Side-chain replacements in a minibinder against an Agathobaculum MPN-family protein

A histidine, set in a strand near an aspartate and a leucine, is the landmark of the site studied here. The target is a Mov34/MPN/PAD-1 family protein from Agathobaculum, possibly a single domain of it, and the binder is a 66-residue minibinder. All structures are modeled, and every verdict on binding is a prediction drawn from the modeled interface, not a measurement.

Target sequence: MYISPKVLTEIMDTIGRQKPECGGILAADQNGGIADYYFDADAGVGNATYIPSRLPIQDFVRKHWSGPALRFCGVVHSHPPCSPCVPSNVDIQMACRIMRANRMERLYLLIVQGEKCRLFCVAAHGKDELSSCIEEKIET

Starting binder sequence: MSRRRRIRPYRIRIVIQEPDGDAWLLADVTVDEYGRVRMIVRGRRPTEAMLRLLRRILREKGVRLQ

The predicted pose of the binder on its target:
């Protein structure tokens, strides 16, 4: 999965410099690579996990990612050093809710921990009523 | 081994989210620099639907089992 180096730099300059957990949202371009990022500066910490600021995010997506060039594709958030650098059960359940609400077949989760990040694709398999979460290789 | 170019090692982790259940690790697949595959399927009794999904995902990712 391609991720723009500019996006990775912006993520590390915002999420990477702030106490976990914090996060933001990602958009894919027409080639399917992650090409834009919005830092969720208004997010509070709830239940020791990142909880997206619904209204600021919805407003941003409507204003900036409603055209054909970019589409919302994922969520990025940080994990503290004591947590594994993989999505938790809560993270995957959040992804599934977002996918259902937005009628998406897949959603990317990018987990930031320290200087590293790992990318996952959550996919719905409606015929079997299952969802999968599969790690993706990051390419720049 | 000496006849093939080395690849960058990678790992595929397949996590299953059941509709009203927990997420759990179904398979952990590693591919080394020589393309050798190691796969560990985890300890729940996977249903036939889960096994079909696992096989499809591995095929789509180009993982070839020995």
């Amino acid at each position: 999965m391609y991720i723009s180096p500019k996006v990775l730099t912006e993520i590390m300059d915002t999420i990477g410099r702030q106490k976990p957990e914090c996060g933001g949202i990602l958009a894919a371009d027409q080639n399917g690579g992650i090409a834009d990022y919005y830092f969720d500066a208004d997010a509070g910490v709830g239940n020791a996990t990142y909880i997206p600021s619904r209204l600021p995010i919805q407003d941003f997506v409507r204003k900036h990612w409603s055209g054909p060039a970019l589409r919302f594709c994922g969520v990025v958030h940080s994990h503290p050093p004591c947590s594994p650098c993989v999505p938790s059960n809560v993270d995957i359940q959040m992804a599934c809710r977002i996918m259902r609400a937005n009628r998406m077949e897949r959603l990317y989760l990018l987990i930031v921990q320290g200087e590293k990040c790992r990318l996952f694709c959550v996919a719905a398999h409606g015929k079997d009523e299952l969802s999968s979460c599969i790690e993706e290789k990051i390419e720049t | 081994m000496s006849r093939r170019r080395r690849i960058r090692p990678y790992r595929i982790r397949i996590v299953i989210q059941e509709p009203d259940g927990d997420a759990w690790l179904l398979a952990d697949v590693t591919v080394d620099e020589y393309g050798r595959v190691r796969m560990i399927v985890r300890g729940r009794r996977p249903t036939e639907a889960m096994l079909r999904l696992l096989r499809r995902i591995l095929r789509e990712k180009g993982v070839r089992l020995q």

In the starting model, the binder's helix lies against the target's histidine, His125. Binder Arg56 hydrogen-bonds to it, and Leu53 rests on both it and target Leu130. Binder Met50 also meets Leu130, while Ala49 touches target Asp128 and Arg52 forms a salt bridge with that aspartate. Binder Ile12 and Ile57 contact target Ile134, and binder Val15 contacts target Ile92.

Each mutant is built from and compared with the reference, the best design up to that point, which is initially the starting binder. Residues numbered up to 66 are the binder's, and all higher numbers are the target's.

1. Here R42S is examined. Predicted binding is essentially unaffected, and the reference stands. Position 42 lies in the binder's third strand, where neither arginine nor serine makes a lasting contact with the target. Removing a long, charged side chain appears to cost little when it has no partner across the interface.

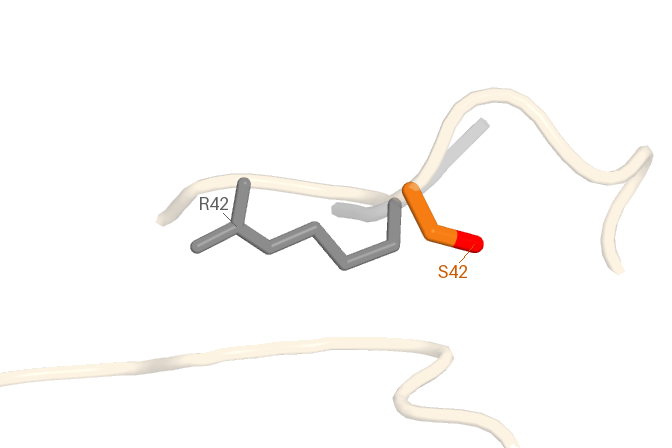
R42S with the old binder overlaid on the new pose, the old side chain gray and the new one orange; target residues, blue in close-ups, are too distant to be drawn. In every panel, a dashed line is a polar contact in that particular model; the text goes by what most predictions agree on, which may be fewer bonds.

2. P19E can be regarded as a neutral replacement for predicted binding, and it is not retained. Pro19, in the loop after the binder's first strand, only grazes target Glu129. The glutamate instead makes a hydrogen bond involving the backbone with target Arg100. An acid near an arginine looks complementary, but this exchange of contacts brings no evident net benefit.

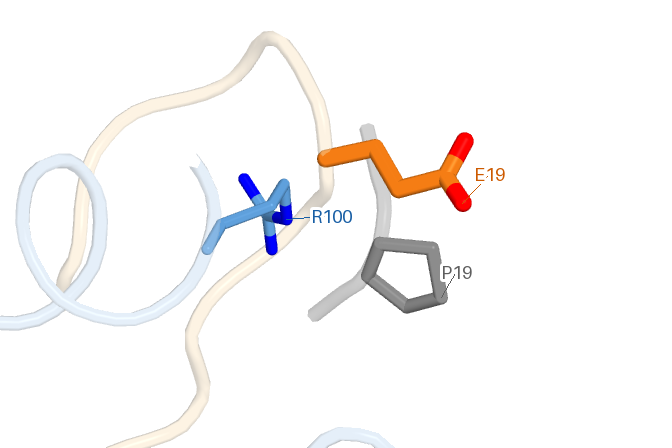
P19E near target Arg100, with the old binder overlaid on the new pose.

3. The prediction for P19R is that binding rises sharply, and this mutant becomes the reference. Where proline hardly touched target Glu129, Arg19 forms a backbone-to-backbone hydrogen bond with it, and binder Arg13 gains packing on target Val86. Proline lacks an amide hydrogen and restricts the chain, so replacing it may help the loop pair with the target. Glutamate lifts the same restrictions without the gain, however, and Arg19 sits near the like charge of Arg100. The contacts explain the result only in part.

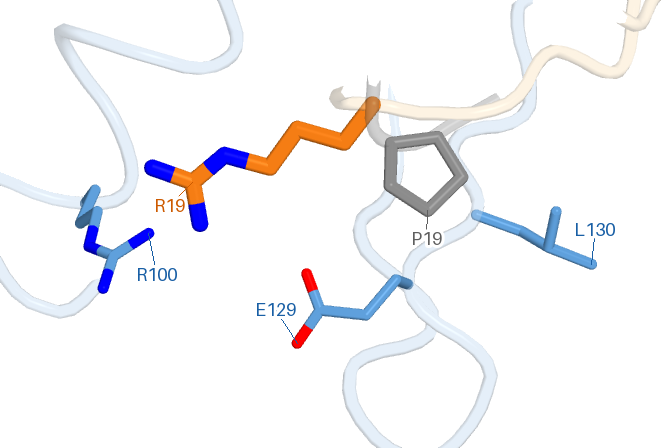
P19R with target Arg100, Glu129 and Leu130.

4. The R13M mutant is predicted to bind the target far more weakly and is set aside. In the reference, Arg13 of the first strand packs on target Val86 and pairs through its backbone with Glu135. Met13 instead pairs with and packs on Cys133, while binder Arg11 takes over Val86 and Glu135. The strand has thus slid along the target by two residues. Binder Ile14 leaves Ile134, Val15 loses its bond to Cys133, and Gln17 leaves Ile92. Methionine is long and flexible but lacks arginine's charged tip, which may matter here, although the shifted pose obscures the cause.

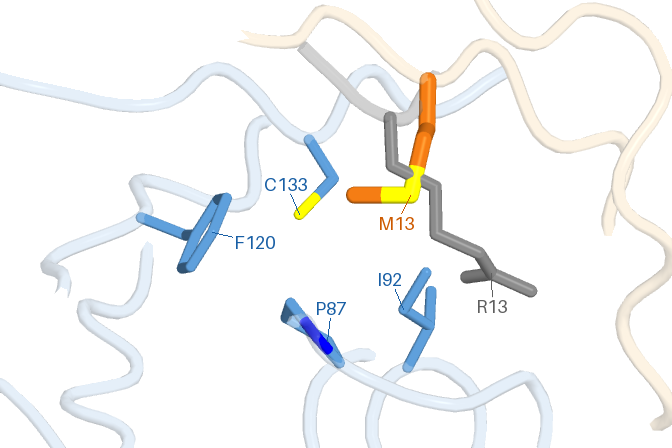
R13M with target Pro87, Ile92, Phe120 and Cys133, the old binder overlaid on the new pose.

5. L53S is considered next. Modeled binding is diminished, and the reference is unchanged. Leu53 projects from the binder's helix onto target His125 and Leu130, whereas serine scarcely reaches Leu130 and loses the histidine. The small polar side chain probably leaves this nonpolar patch poorly covered. A new contact between binder Arg13 and target Phe120 does not make up the difference.

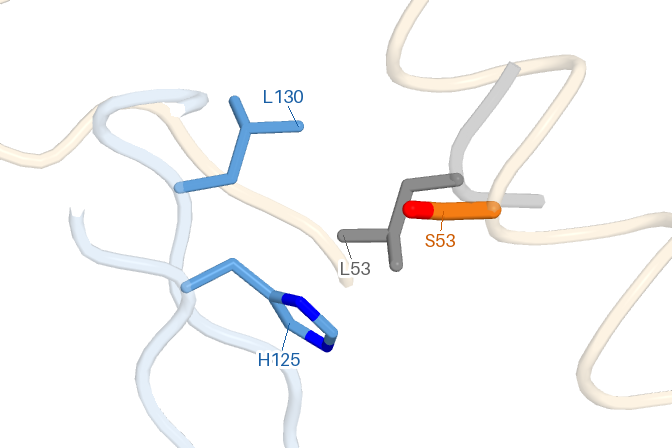
L53S with target His125 and Leu130.

6. R13K/V15F/I57V amounts to a large downgrade in predicted binding and is dropped. The pose shifts. Lys13 gives up Val86 and Glu135, hydrogen-bonds to the backbone of target Pro87, and pairs with Cys133. Phe15 still packs on Ile92, but its backbone partner changes from Cys133 to Ser131. In the helix, Val57 keeps the contact with Ile134. Binder Ile14 moves from Ile134 to Leu130, and Gln17 loses Ile92. A positive charge at position 13 does not preserve the old arrangement in this mutant, but no single replacement can be blamed for the loss.

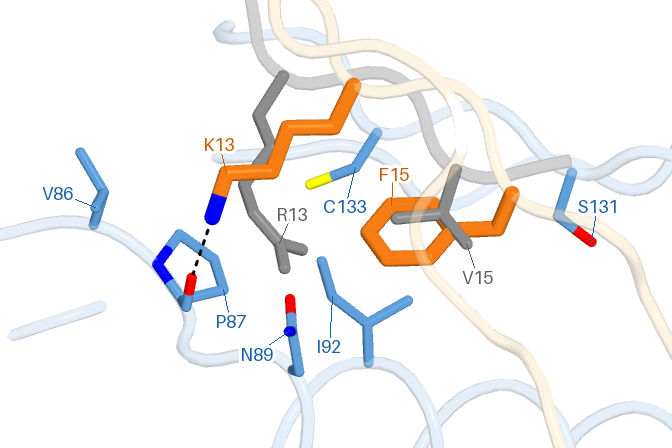
R13K/V15F with target Val86, Pro87, Asn89, Ile92, Ser131 and Cys133, the old binder overlaid on the new pose.

7. For L53D, the calculation puts binding sharply down, and the reference stays. Aspartate makes only marginal contact with target His125 and Leu130, both of which leucine packs against. The predicted loss exceeds that for serine. A likely reason is that, besides removing nonpolar surface, the replacement puts a carboxylate where shedding water is costly.

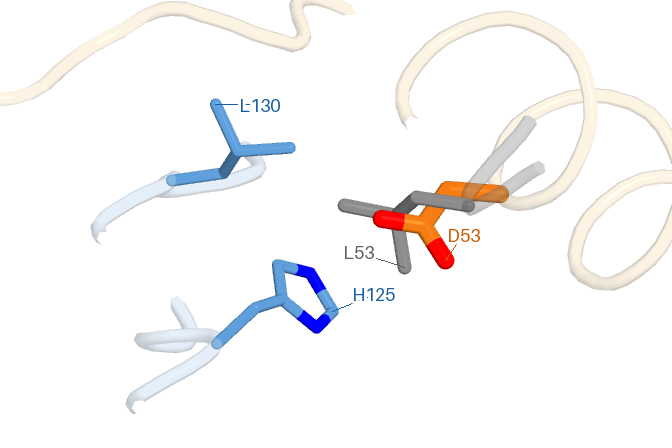
L53D with target His125 and Leu130.

8. The R13L/R19S/K61R mutant is expected to bind less well and is not kept. Leu13, like methionine, packs on and pairs with target Cys133 in a shifted pose, abandoning Val86 and Glu135. Ser19 loses the backbone bond to Glu129 and has no steady partner. In the helix, Lys61 only brushes Ile134 and Glu136, whereas Arg61 forms a salt bridge with Glu136. That ion pair is chemically favorable but does not rescue the combination, and the individual effects cannot be separated.

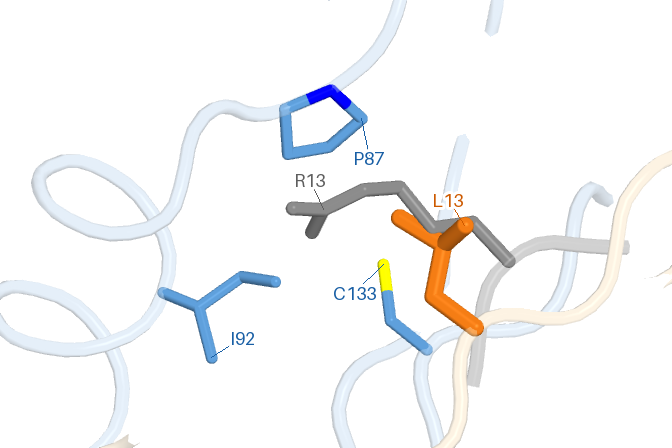
R13L with target Pro87, Ile92 and Cys133, the old binder overlaid on the new pose.

9. Here Q17F is examined. Predicted binding is enhanced, and the mutant becomes the reference, with Arg19 retained. Gln17, in the loop at the end of the first strand, packs on target Ile92 and makes a backbone hydrogen bond with Ser131. Phenylalanine preserves these contacts and extends the packing to Cys96, Ser131 and Ser132. The ring bridges a target helix and the neighboring strand, and its broad nonpolar face probably fills that space better than a flexible amide.

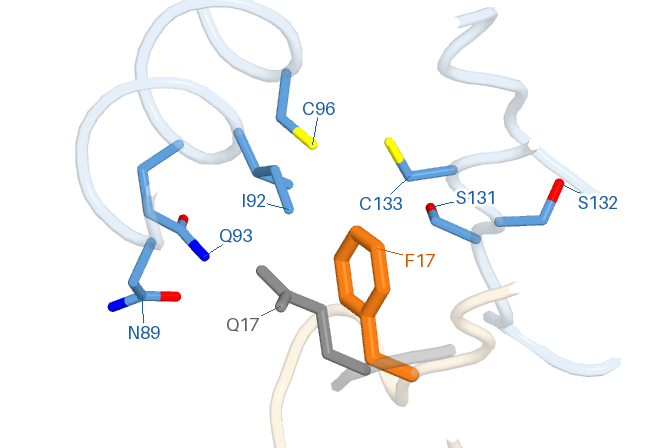
Q17F with target Asn89, Ile92, Gln93, Cys96, Ser131, Ser132 and Cys133.

10. I16R/R42S/P46I represents a large setback for modeled binding and is discarded. Ile16, in the first strand, lightly touches target Leu130, Ser131 and Ser132, while Arg16 forms a salt bridge with Glu129. Positions 42 and 46 have no stable target contact before or after. The pose shifts, with binder Arg13 moving from Val86 and Glu135 to Pro87 and Cys133, and Ile12 replacing Ile14 on Ile134. R42S alone was neutral in an earlier background, and losing the loop proline could alter the binder's shape, but the contacts do not identify the cause.

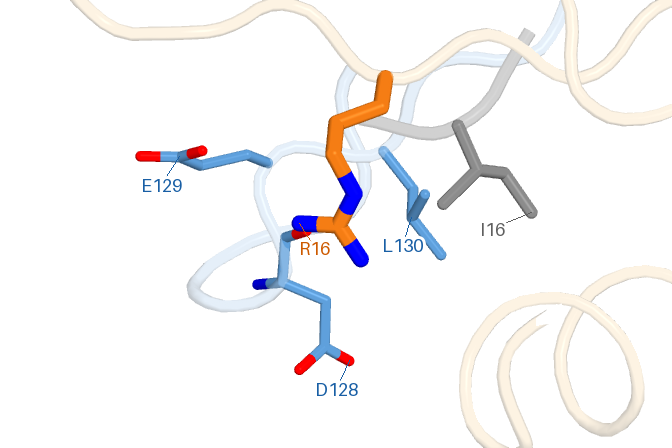
I16R with target Asp128, Glu129 and Leu130, the old binder overlaid on the new pose.

11. The prediction for I16R/A23S/L26D is that binding goes up, and all three replacements enter the reference. This time Arg16 packs on target Leu130, presumably through its aliphatic stem. Positions 23 and 26, in the second strand, stay clear of the target in both designs. The pose shifts so that binder Arg11 packs on Val86 and pairs with Glu135. Arg13 now pairs with Cys133, packs on Ile92 and hydrogen-bonds to Asn89, while Phe17 lies on Asn89, Ile92 and Gln93. Both I16R and a similar slide of the strand also occur in weaker mutants, so the credit belongs to the combination.

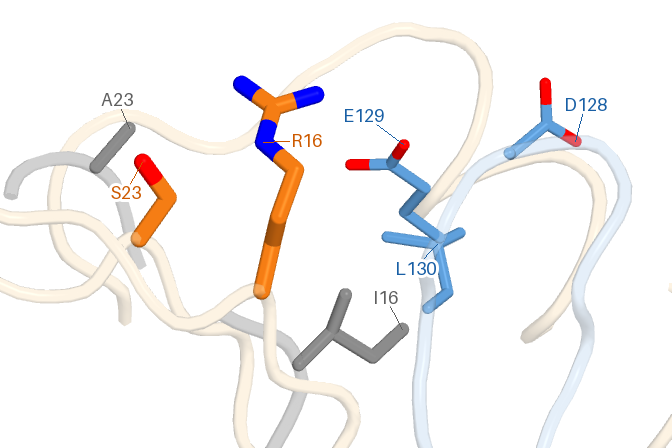
I16R/A23S with target Asp128, Glu129 and Leu130, the old binder overlaid on the new pose.

12. The F17R mutant is predicted to bind much more weakly, leaving the reference in place. Arginine gives up the ring's packing on target Asn89, Ile92 and Gln93. It lies instead against Cys96 and Glu129 and hydrogen-bonds to the backbones of Gly126 and Glu129. Binder Val15 loses its packing on Ser131, Arg16 leaves Leu130, and Asp22 loses a hydrogen bond to Asn89. The new polar contacts appear to be a poor substitute for an aromatic face on the target helix.

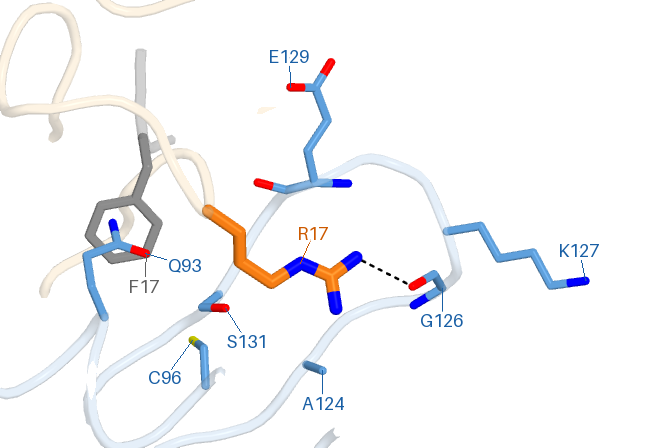
F17R with target Gln93, Cys96, Ala124, Gly126, Lys127, Glu129 and Ser131.

13. R13H is considered next. Computed binding is greatly diminished, and the replacement is not adopted. Histidine keeps the backbone pairing with target Cys133 but loses both the hydrogen bond to Asn89 and the packing on Ile92. Nearby, binder Arg11 comes off Val86, and Val15 no longer packs on Ile92 or Ser131. The shorter, stiffer side chain seems unable to match arginine, whose stem covers nonpolar surface while its tip reaches a polar partner.

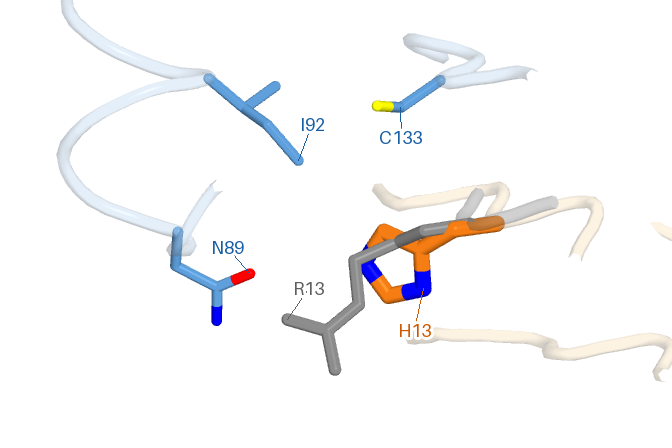
R13H with target Asn89, Ile92 and Cys133.

14. R8S/F17D/W24R is a severe downgrade in predicted binding and is not carried forward. The binder adopts a different pose, in which none of the new residues holds a contact with the target. Previously, Arg8 lay near target Lys137, Phe17 packed on Asn89, Ile92 and Gln93, and Trp24 skimmed Asn89. Loss of the Phe17 ring is a plausible contributor, given F17R. Removing a tryptophan from the second strand could also disturb the binder itself.

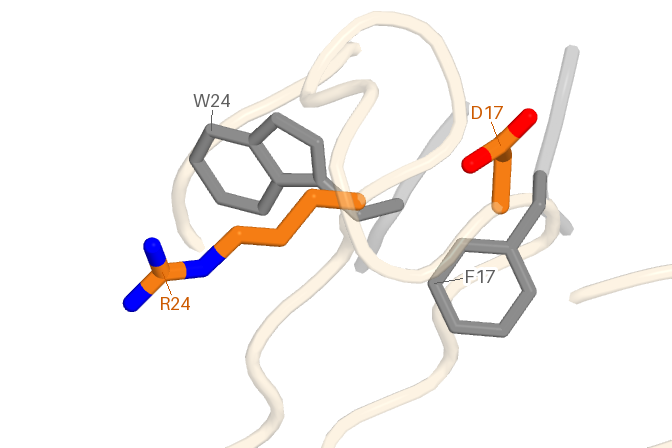
F17D/W24R with the old binder overlaid on the new pose and no target residue near enough to be drawn.

15. For L53Y, predicted binding is far down, and the reference is retained. The model yields no reliable placement of the binder, so no contacts can be assigned to the tyrosine. Its larger, rigid ring may not fit where leucine sits against target His125 and Leu130. Together with serine and aspartate, this suggests that the position depends on both moderate size and nonpolar character.

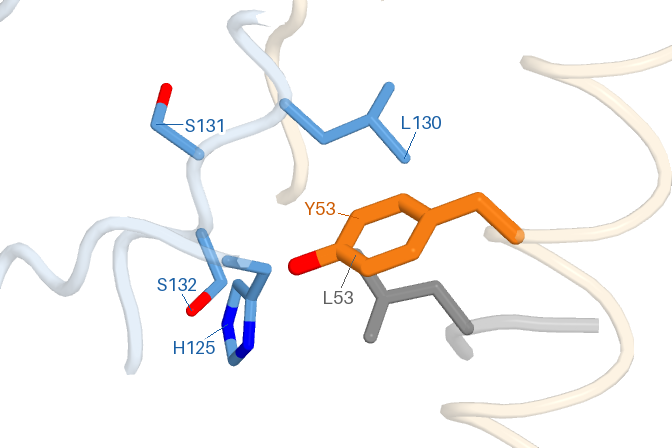
L53Y with target His125, Leu130, Ser131 and Ser132.

16. The F17E mutant is expected to bind far less well and is set aside. Glutamate makes only a backbone-to-backbone hydrogen bond with target Glu129, and the packing on Asn89, Ile92 and Gln93 disappears. As with F17R, binder Val15 loses its packing on Ser131 and Asp22 its bond to Asn89. Since both charges fare badly, the missing ring is a likelier explanation than the sign of the charge.

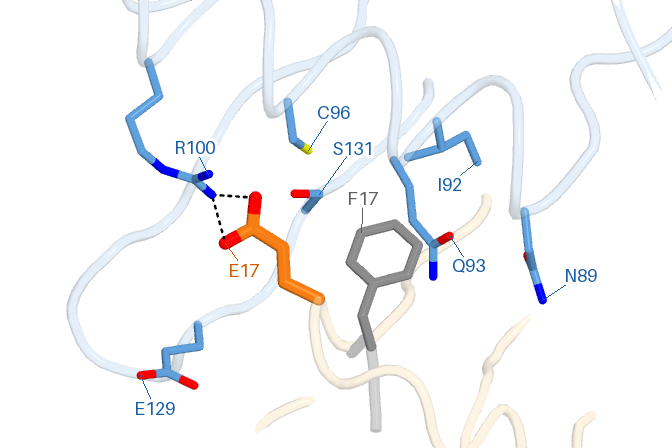
F17E with target Asn89, Ile92, Gln93, Cys96, Arg100, Glu129 and Ser131.

17. Here R8S is examined alone. Predicted binding is about unchanged, and the reference stands. Arg8, in the loop before the first strand, lies close to the like charge of target Lys137, whereas serine has no steady contact. Relieving this apparent repulsion gains little, perhaps because flexible charges at the edge of an interface are screened by water. The result also points to F17D, W24R or both as the main source of the loss in mutant 14.

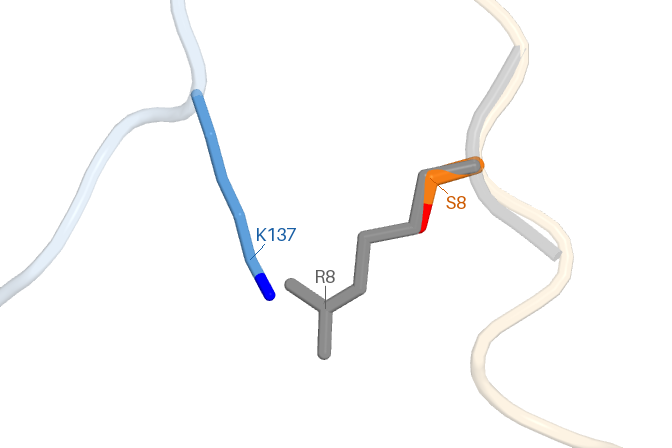
R8S with target Lys137.

18. R13I counts as a large downgrade in modeled binding and is not kept. Isoleucine retains the packing on target Ile92 and the backbone pairing with Cys133, but it cannot hydrogen-bond to Asn89. Binder Phe17 and Asp22 also lose Asn89, and Ile14 loses Leu130, although Phe17 gains Cys96. Nonpolar packing alone therefore seems insufficient at position 13, and arginine's polar tip may help to organize the contacts around Asn89.

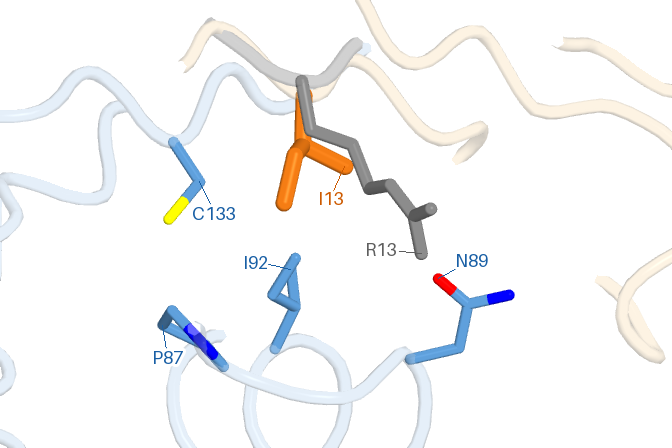
R13I with target Pro87, Asn89, Ile92 and Cys133.

The best design overall is mutant 11, which carries I16R/Q17F/P19R/A23S/L26D relative to the start. It is predicted to bind far better than the starting binder, and its interface is modeled with confidence.

Final binder sequence: MSRRRRIRPYRIRIVRFERDGDSWLDADVTVDEYGRVRMIVRGRRPTEAMLRLLRRILREKGVRLQ

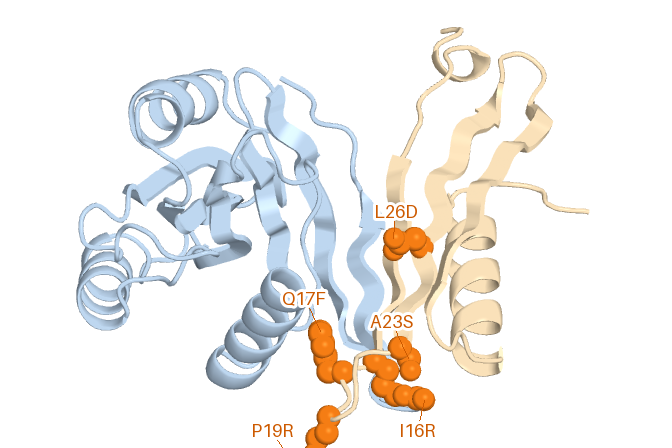
The final complex, with the target pale blue, the binder pale orange and the side chains that differ from the start as orange spheres.

The predictions favor a binder that lays a strand along the target's own, with the backbones of binder Arg11, Arg13 and Val15 paired to target Glu135, Cys133 and Ser131. Side chains fill in around this pairing. Binder Tyr10 rests on Glu135, Arg11 on Val86 and Phe120, Ile12 on Ile134, Val15 on Ile92, and Ile14 and Arg16 on Leu130. The binder's helix adds Ala49 on Asp128, Met50 on Leu130, Ile57 on Ile134 and the hydrogen bond from Arg56 to His125, although most of these positions are not tested individually.

The clearest predicted preferences are at binder positions 13, 17 and 53. Position 13 favors arginine, which both covers target Ile92 and bonds to Asn89, over methionine, histidine or isoleucine. Position 17 favors an aromatic ring against Asn89, Ile92 and Gln93, and charged residues there are best avoided. Position 53 favors a medium-sized aliphatic side chain on His125 and Leu130 over a small polar, acidic or bulky aromatic one. Arginine at position 19 brings a large predicted gain when introduced, though it is not among the contacts of the final pose, and positions 8 and 42 tolerate serine. New salt bridges and hydrogen bonds are not dependable signs of improvement here, and the models disfavor trading close packing for them.